The target is a UPF0033 domain-containing protein from Alphaproteobacteria.

Target sequence: MTARHRHFLDATGLVCPLPVLRARKVLQHMPEGAMLCITVTDDKAPRDFEDFCRDGGHKLESVTPVMDGIEIVILCGPKPPEEKEIAR

Starting nanobody binder, numbered sequentially along the chain: QVQLVESGGGSVQAGGSLRLSCAASGNISSLNAMGWFRQGPGKEREGVASILLKIDWTYYTDSVKGRFTISQDNAKNTIYLQMNSLKPEDTAMYFCAGMVRYGVPINTPSGYNYWGRGTQVTVSS

Here is the predicted structure of the unmutated complex.
Amino acid sequence: MTARHRHFLDATGLVCPLPVLRARKVLQHMPEGAMLCITVTDDKAPRDFEDFCRDGGHKLESVTPVMDGIEIVILCGPKPPEEKEIAR
Amino acid sequence: QVQLVESGGGSVQAGGSLRLSCAASGNISSLNAMGWFRQGPGKEREGVASILLKIDWTYYTDSVKGRFTISQDNAKNTIYLQMNSLKPEDTAMYFCAGMVRYGVPINTPSGYNYWGRGTQVTVSS
């Protein structure tokens, strides 16, 4: 397994909770150790992603000011051991 | 132009605390981020803690999480580094830095355009 692939998500213009929801879907299909680069414009997004990464076992690698927003890089963590939700 | 002036360095015994301050002046409205970086003898400069000023989002290197706190006082154009539970390996010259550029992570020294002269922190066992 290689951890060198970078994936990209444009979440500009989206507001809480949409950037995190989109990123969650992308991360579900990413291998452990791969990186997701997300561009956001919602100022609340870095804190939302910090919480999401902590709760979901991912690592927030960096936060970068860019001309059209903020770039967030997440290192994809281990897949959860439980699979489909049992919430019925 | 931005000028950065650090203060608060000194010598303490292991387990002690110090609080660093960095006052910014000049064209401070251009700053995207500020941060604290450190360089020990014979080592490369490394990031310690950074803050994205507009939204007050903070980054810490792993070795200082839970022990160091970066904060800002917007009224005084000043950032602080509260350093608790100091260890000998924290001994270094600590630099305040300011970033005006885009496209570089706030924990990366090469993205910072303005640097203070540094303040020495020495932690003895």
């Amino acid at each position: 397994m290689t951890a060198r692939h970078r994936h990209f998500l444009d979440a500009t213009g989206l507001v809480c909770p949409l950037p995190v929801l989109r990123a969650r879907k992308v991360l579900q299909h990413m291998p452990e150790g791969a990186m997701l680069c997300i561009t956001v414009t919602d100022d609340k997004a870095p804190r939302d992603f910090e919480d999401f990464c902590r709760d979901g076992g991912h690592k927030l690698e960096s936060v970068t000011p860019v001309m059209d927003g903020i770039e967030i890089v997440i290192l994809c963590g281990p897949k959860p051991p439980e699979e489909k939700e049992i919430a019925r | 132009q931005v000028q950065l002036v650090e203060s608060g360095g000194g010598s303490v015994q292991a387990g002690g605390s110090l609080r660093l301050s960095c006052a910014a002046s000049g064209n401070i409205s251009s700053l995207n981020a500020m941060g604290w970086f450190r360089q020990g003898p014979g080592k490369e400069r490394e990031g310690v803690a950074s803050i994205l000023l507009k939204i007050d989002w903070t980054y810490y290197t792993d070795s200082v999480k839970g022990r160091f706190t970066i904060s800002q006082d917007n009224a005084k154009n000043t950032i602080y580094l509260q350093m608790n539970s100091l260890k000998p390996e924290d001994t270094a010259m600590y630099f305040c830095a300011g970033m005006v550029r885009y496209g570089v992570p706030i924990n990366t020294p090469s993205g910072y355009n303005y640097w203070g002269r540094g303040t020495q922190v020495t932690v003895s066992s």

Every structure and binding effect here is computed and would still need confirming at the bench.

We begin with W57->M and V104->N, a pair predicted to be severely damaging. In the starting binder, W57 in CDR2 lies against the target's P46, L60 and V63 and hydrogen-bonds to its E50, while V104 in CDR3 only grazes the target. The candidate has no reliable docked position, perhaps because methionine cannot replace that broad ring.

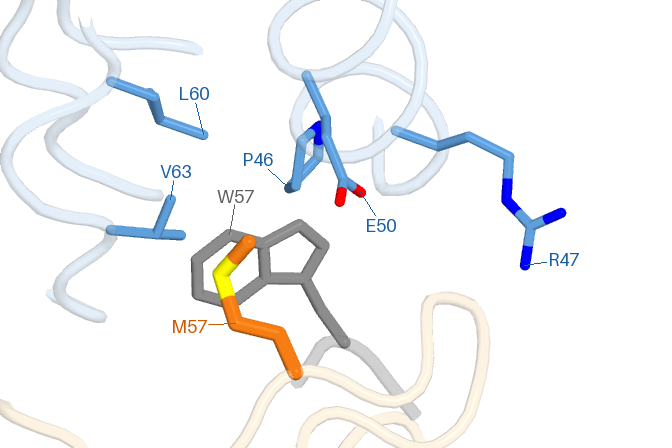
W57->M beside target P46, E50, L60 and V63, with the old side chain gray, the new one orange and target residues blue. Here and below, any dashes link polar atoms that lie close in one sampled model; the description keeps to bonds found in a majority of the models.

Again from the starting design, T58->L with P105->Y scores far below it. T58 only brushes the target's E50, whereas P105 rests on its S62. The binding mode becomes uncertain; losing proline's rigidity may unsettle CDR3.

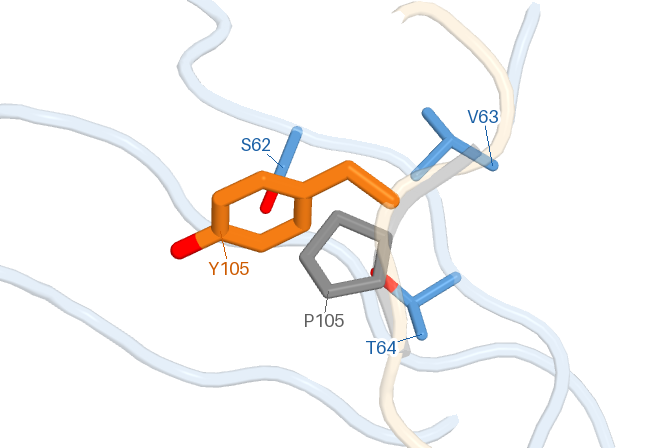
P105->Y beside target S62, V63 and T64.

W57->F with T58->I gives a better predicted binder, which becomes the current lead. Phenylalanine gives up the hydrogen bond to target E50 and the packing on L60, but keeps P46 and V63 and adds R47. I58 still only brushes E50. A smaller ring may fit well here, though either change could be responsible.

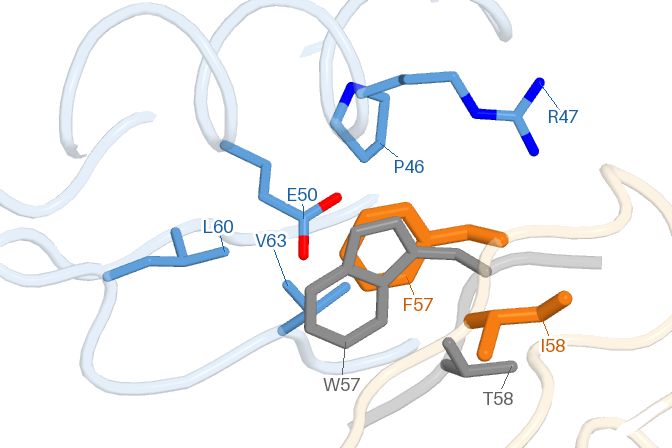
W57->F and T58->I beside target P46, R47, E50, L60 and V63.

Next, F57->K with I106->M scores far below the current lead, with no dependable placement. Lysine would bring positive charge near the target's R47. The other change disturbs I106 in CDR3, which packs on target P65 and forms a backbone-to-backbone hydrogen bond with V63.

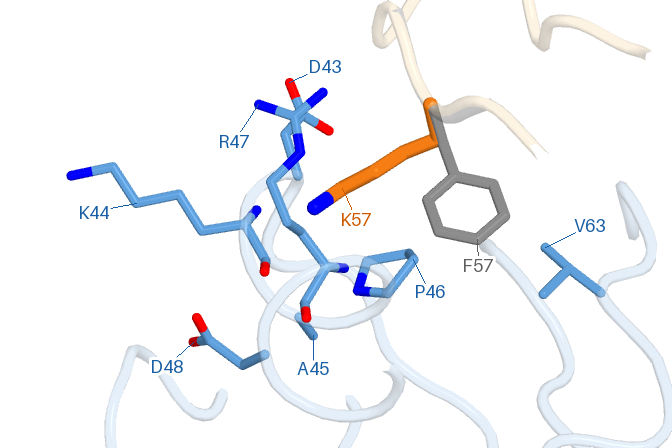
F57->K, overlaid on the earlier pose, near target P46, R47 and V63.

F57->L and P105->R together are predicted to be very damaging. The docking is unresolved. Leucine is hydrophobic but lacks the flat face that F57 offers target P46 and R47, and arginine replaces a compact ring with a long, charged chain.

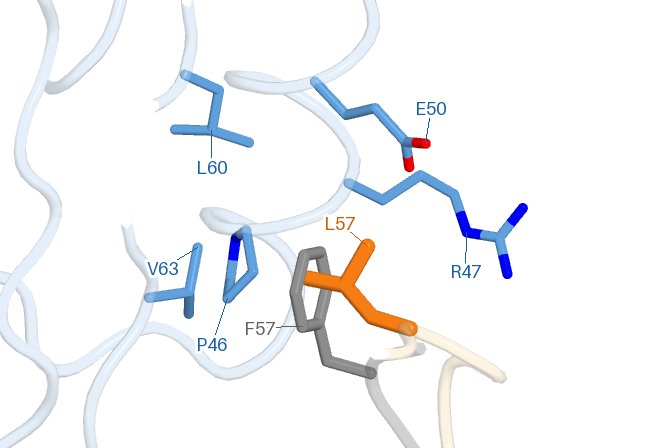
F57->L beside target P46, R47 and V63.

Combining I55->Y, Y102->W and P105->L makes a much poorer predicted binder. In the current lead, I55 meets target D43 and P46, while Y102 covers target P65, V66 and M67. No clear complex emerges, and we cannot separate possible crowding from the loss of proline.

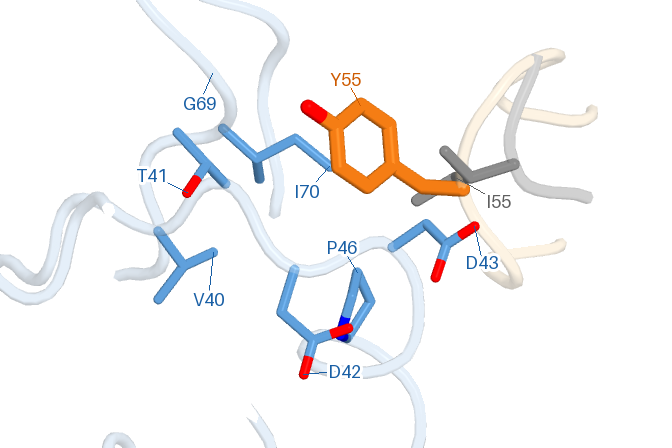
I55->Y near target D43, P46 and I70.

Now take F57->I with P105->L, which scores well below the current lead. Both replacements are hydrophobic, yet the binder finds no definite position. Shape probably matters where the old rings met target P46 and S62.

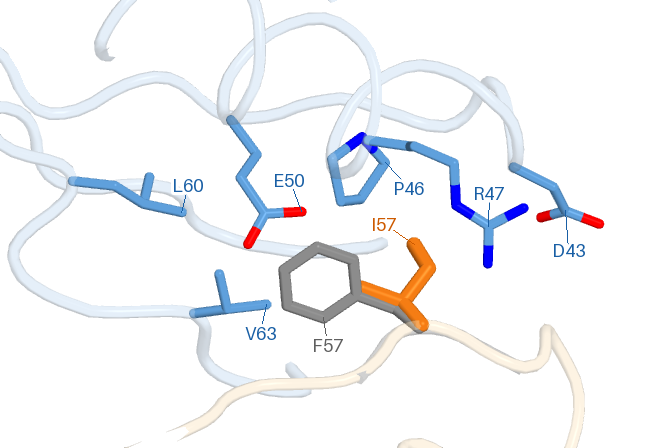
F57->I, overlaid on the earlier pose, near target P46, R47 and V63.

The prediction for F57->L with P105->V is heavily damaging. Valine is close to proline in size but does not restrain the backbone in the same way. With the aromatic contact on the target's helix also removed, the placement is again uncertain.

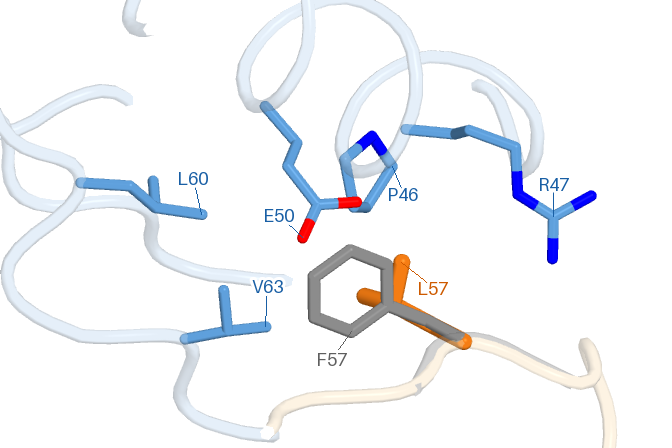
F57->L, overlaid on the earlier pose, near target P46, R47 and V63.

L52->F, G103->R and P105->A yield a far poorer predicted binder, without a trustworthy pose. L52 packs on target P65 and I70, and G103 hydrogen-bonds to P65, backbone to backbone. Extra bulk on either side of that target proline may obstruct the approach.

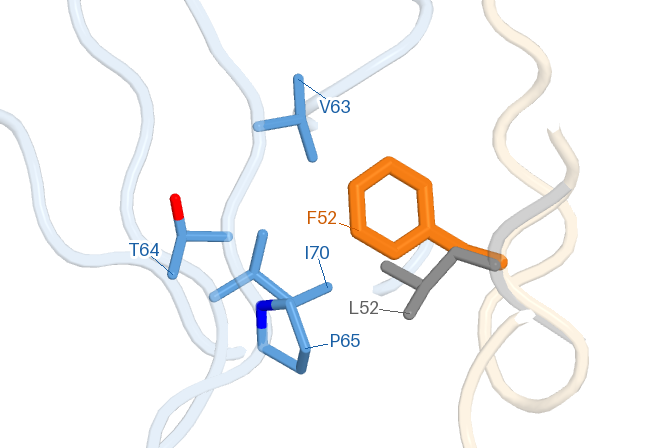
L52->F, overlaid on the earlier pose, near target P65 and I70.

With G103->T and V104->F, the candidate scores far below the current lead, and its orientation is unclear. V104 only skims target T64 and P65. Glycine can adopt backbone angles that threonine cannot, which may matter for G103's hydrogen bond, although the larger neighbor could also interfere.

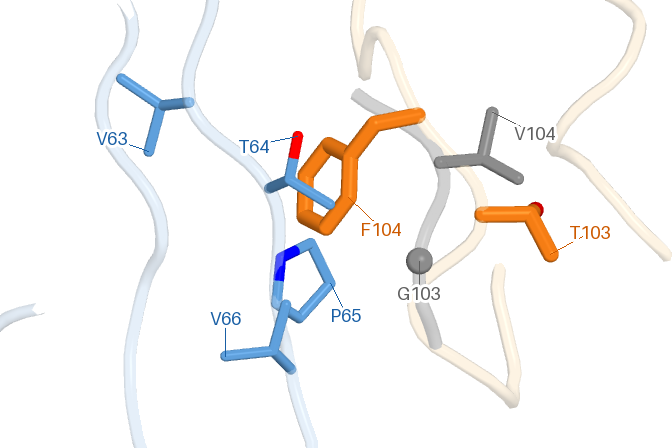
G103->T and V104->F, overlaid on the earlier pose, near target T64, P65 and V66.

I58->A with Y102->K is predicted to be advantageous, and this becomes the current lead. A58 remains at the fringe of target E50. K102 keeps P65 and V66, presumably through its hydrocarbon stem, but loses M67. Meanwhile the binder's unchanged Y59 gains packing on target L60 and hydrogen bonds to the backbone of L60 and E61. Those contacts could explain the gain, but we cannot assign them to either change.

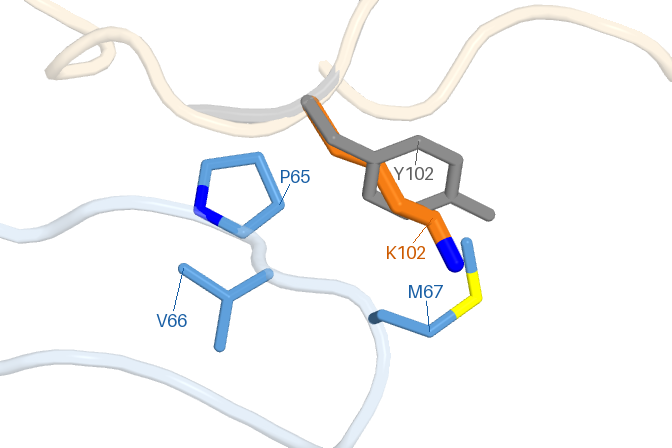
Y102->K beside target P65, V66 and M67.

Then come F57->Y, M99->G and I106->L, predicted to be strongly damaging. F57 by now packs on target E50 as well, M99 lightly touches target P65, and I106 sits against it. No convincing arrangement is found. Even the modest changes at 57 and 106 might upset a close fit, or glycine might loosen CDR3.

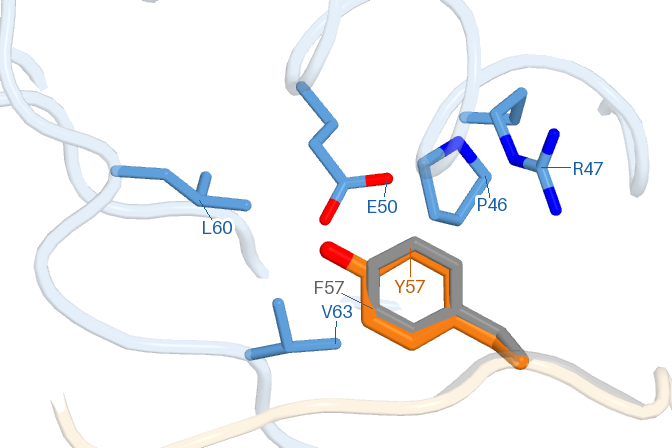
F57->Y, overlaid on the earlier pose, near target P46, R47, E50 and V63.

N32->L, N107->S and T108->S produce a better predicted binder and take over as the current lead. In CDR1, L32 packs on target P65 as asparagine did, and a nonpolar side chain plausibly suits that ring better. Positions 107 and 108 make no lasting target contact before or after, though they could contribute through loop shape.

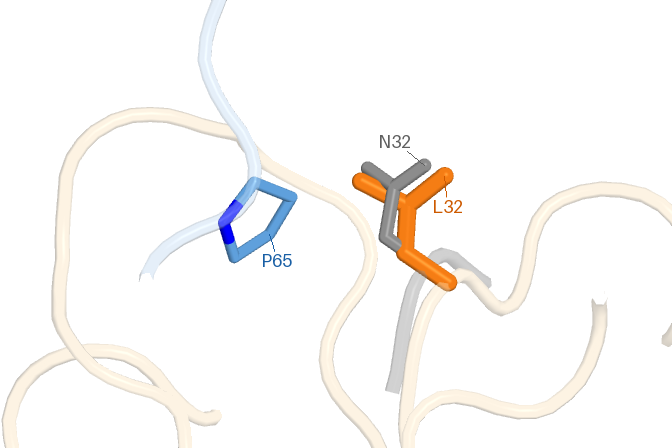
N32->L beside target P65.

D56->G with P105->I scores far below the current lead. G56 still grazes target R47, and I105 still packs on target S62, so the contacts do not explain the drop. Lost charge attraction or greater loop flexibility are possibilities.

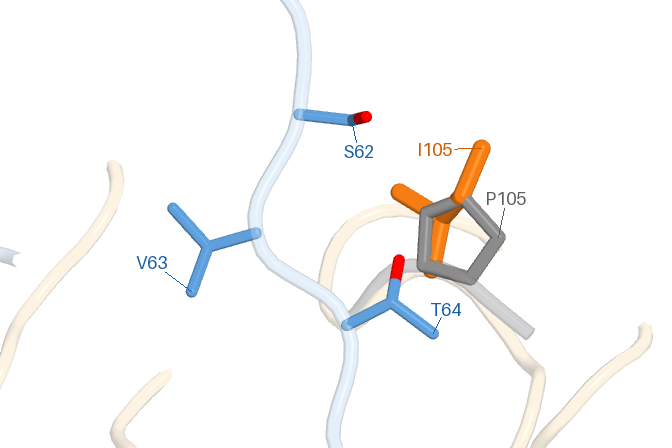
P105->I beside target S62, V63 and T64.

For I55->D with G103->R, we get a much poorer predicted binder with no settled pose. Aspartate would put negative charge by the target's D43 and remove hydrophobic packing on P46. Arginine may also hinder the backbone pairing with target P65.

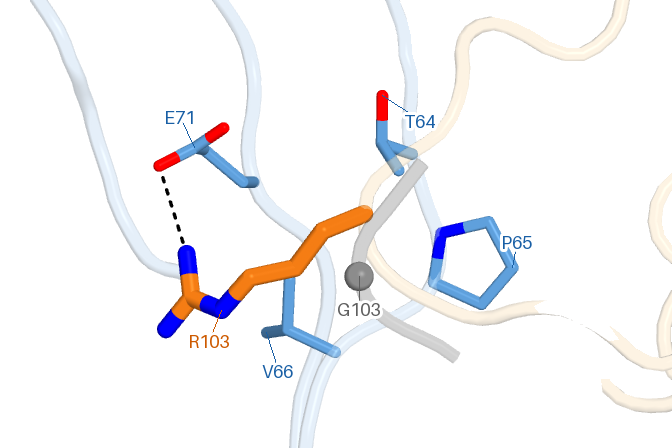
G103->R near target T64, P65 and V66.

I55->L, Y59->S and P105->R are predicted to be highly damaging. L55 keeps target D43 and P46 and adds I70. R105 keeps S62, and new hydrogen bonds run from its backbone to target T64 and from the binder's D56 backbone to target R47. But S59 loses all of tyrosine's contacts with target L60 and E61, a loss that, along with the missing proline, may outweigh those additions.

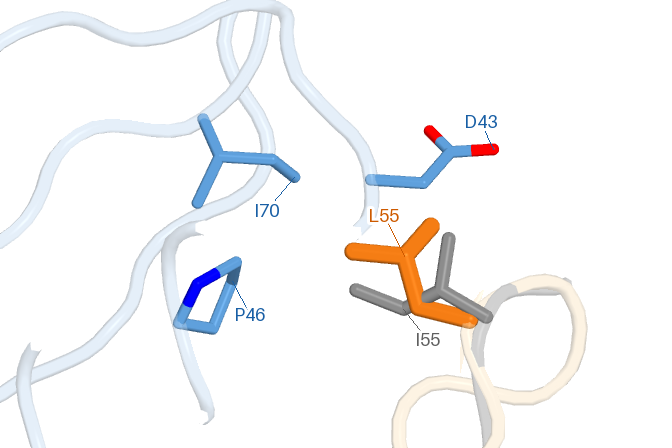
I55->L beside target D43, P46 and I70.

The best design overall therefore carries N32->L, W57->F, T58->A, Y102->K, N107->S and T108->S. It scores far above the start, with a confidently predicted interface.

Final sequence: QVQLVESGGGSVQAGGSLRLSCAASGNISSLLAMGWFRQGPGKEREGVASILLKIDFAYYTDSVKGRFTISQDNAKNTIYLQMNSLKPEDTAMYFCAGMVRKGVPISSPSGYNYWGRGTQVTVSS

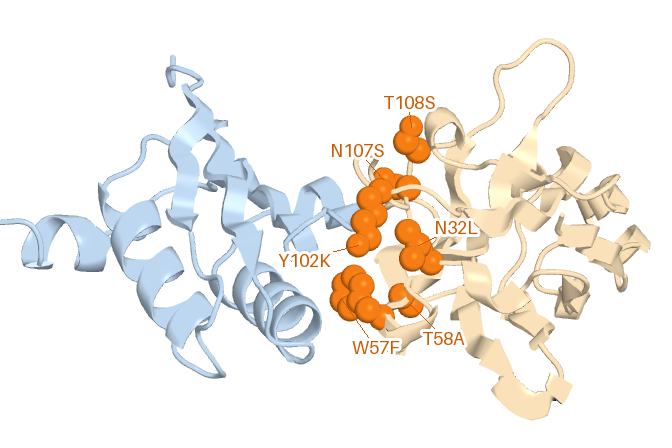
The final complex, with the target pale blue, the binder pale orange and side chains that differ from the start as orange spheres.

So what does this target want? The predictions favor nonpolar packing around its P65, supplied by the binder's L32, L52, M99, I106 and the stem of K102. They favor backbone hydrogen bonds from binder G103 and I106 to target P65 and V63, with P105 resting on S62. Toward the target's helix, they favor hydrophobic I55 against D43 and P46, and a phenylalanine ring at 57 against P46, R47, E50 and nearby V63. Along the target's strand, binder Y59 engages L60 and E61, and framework D62 forms a salt bridge with target K59.

The predictions argue against nonaromatic residues at binder position 57, replacing G103, P105 or I106, and shrinking Y59. Since changes always came in combination, these are patterns across candidates, and no single residue's effect is isolated.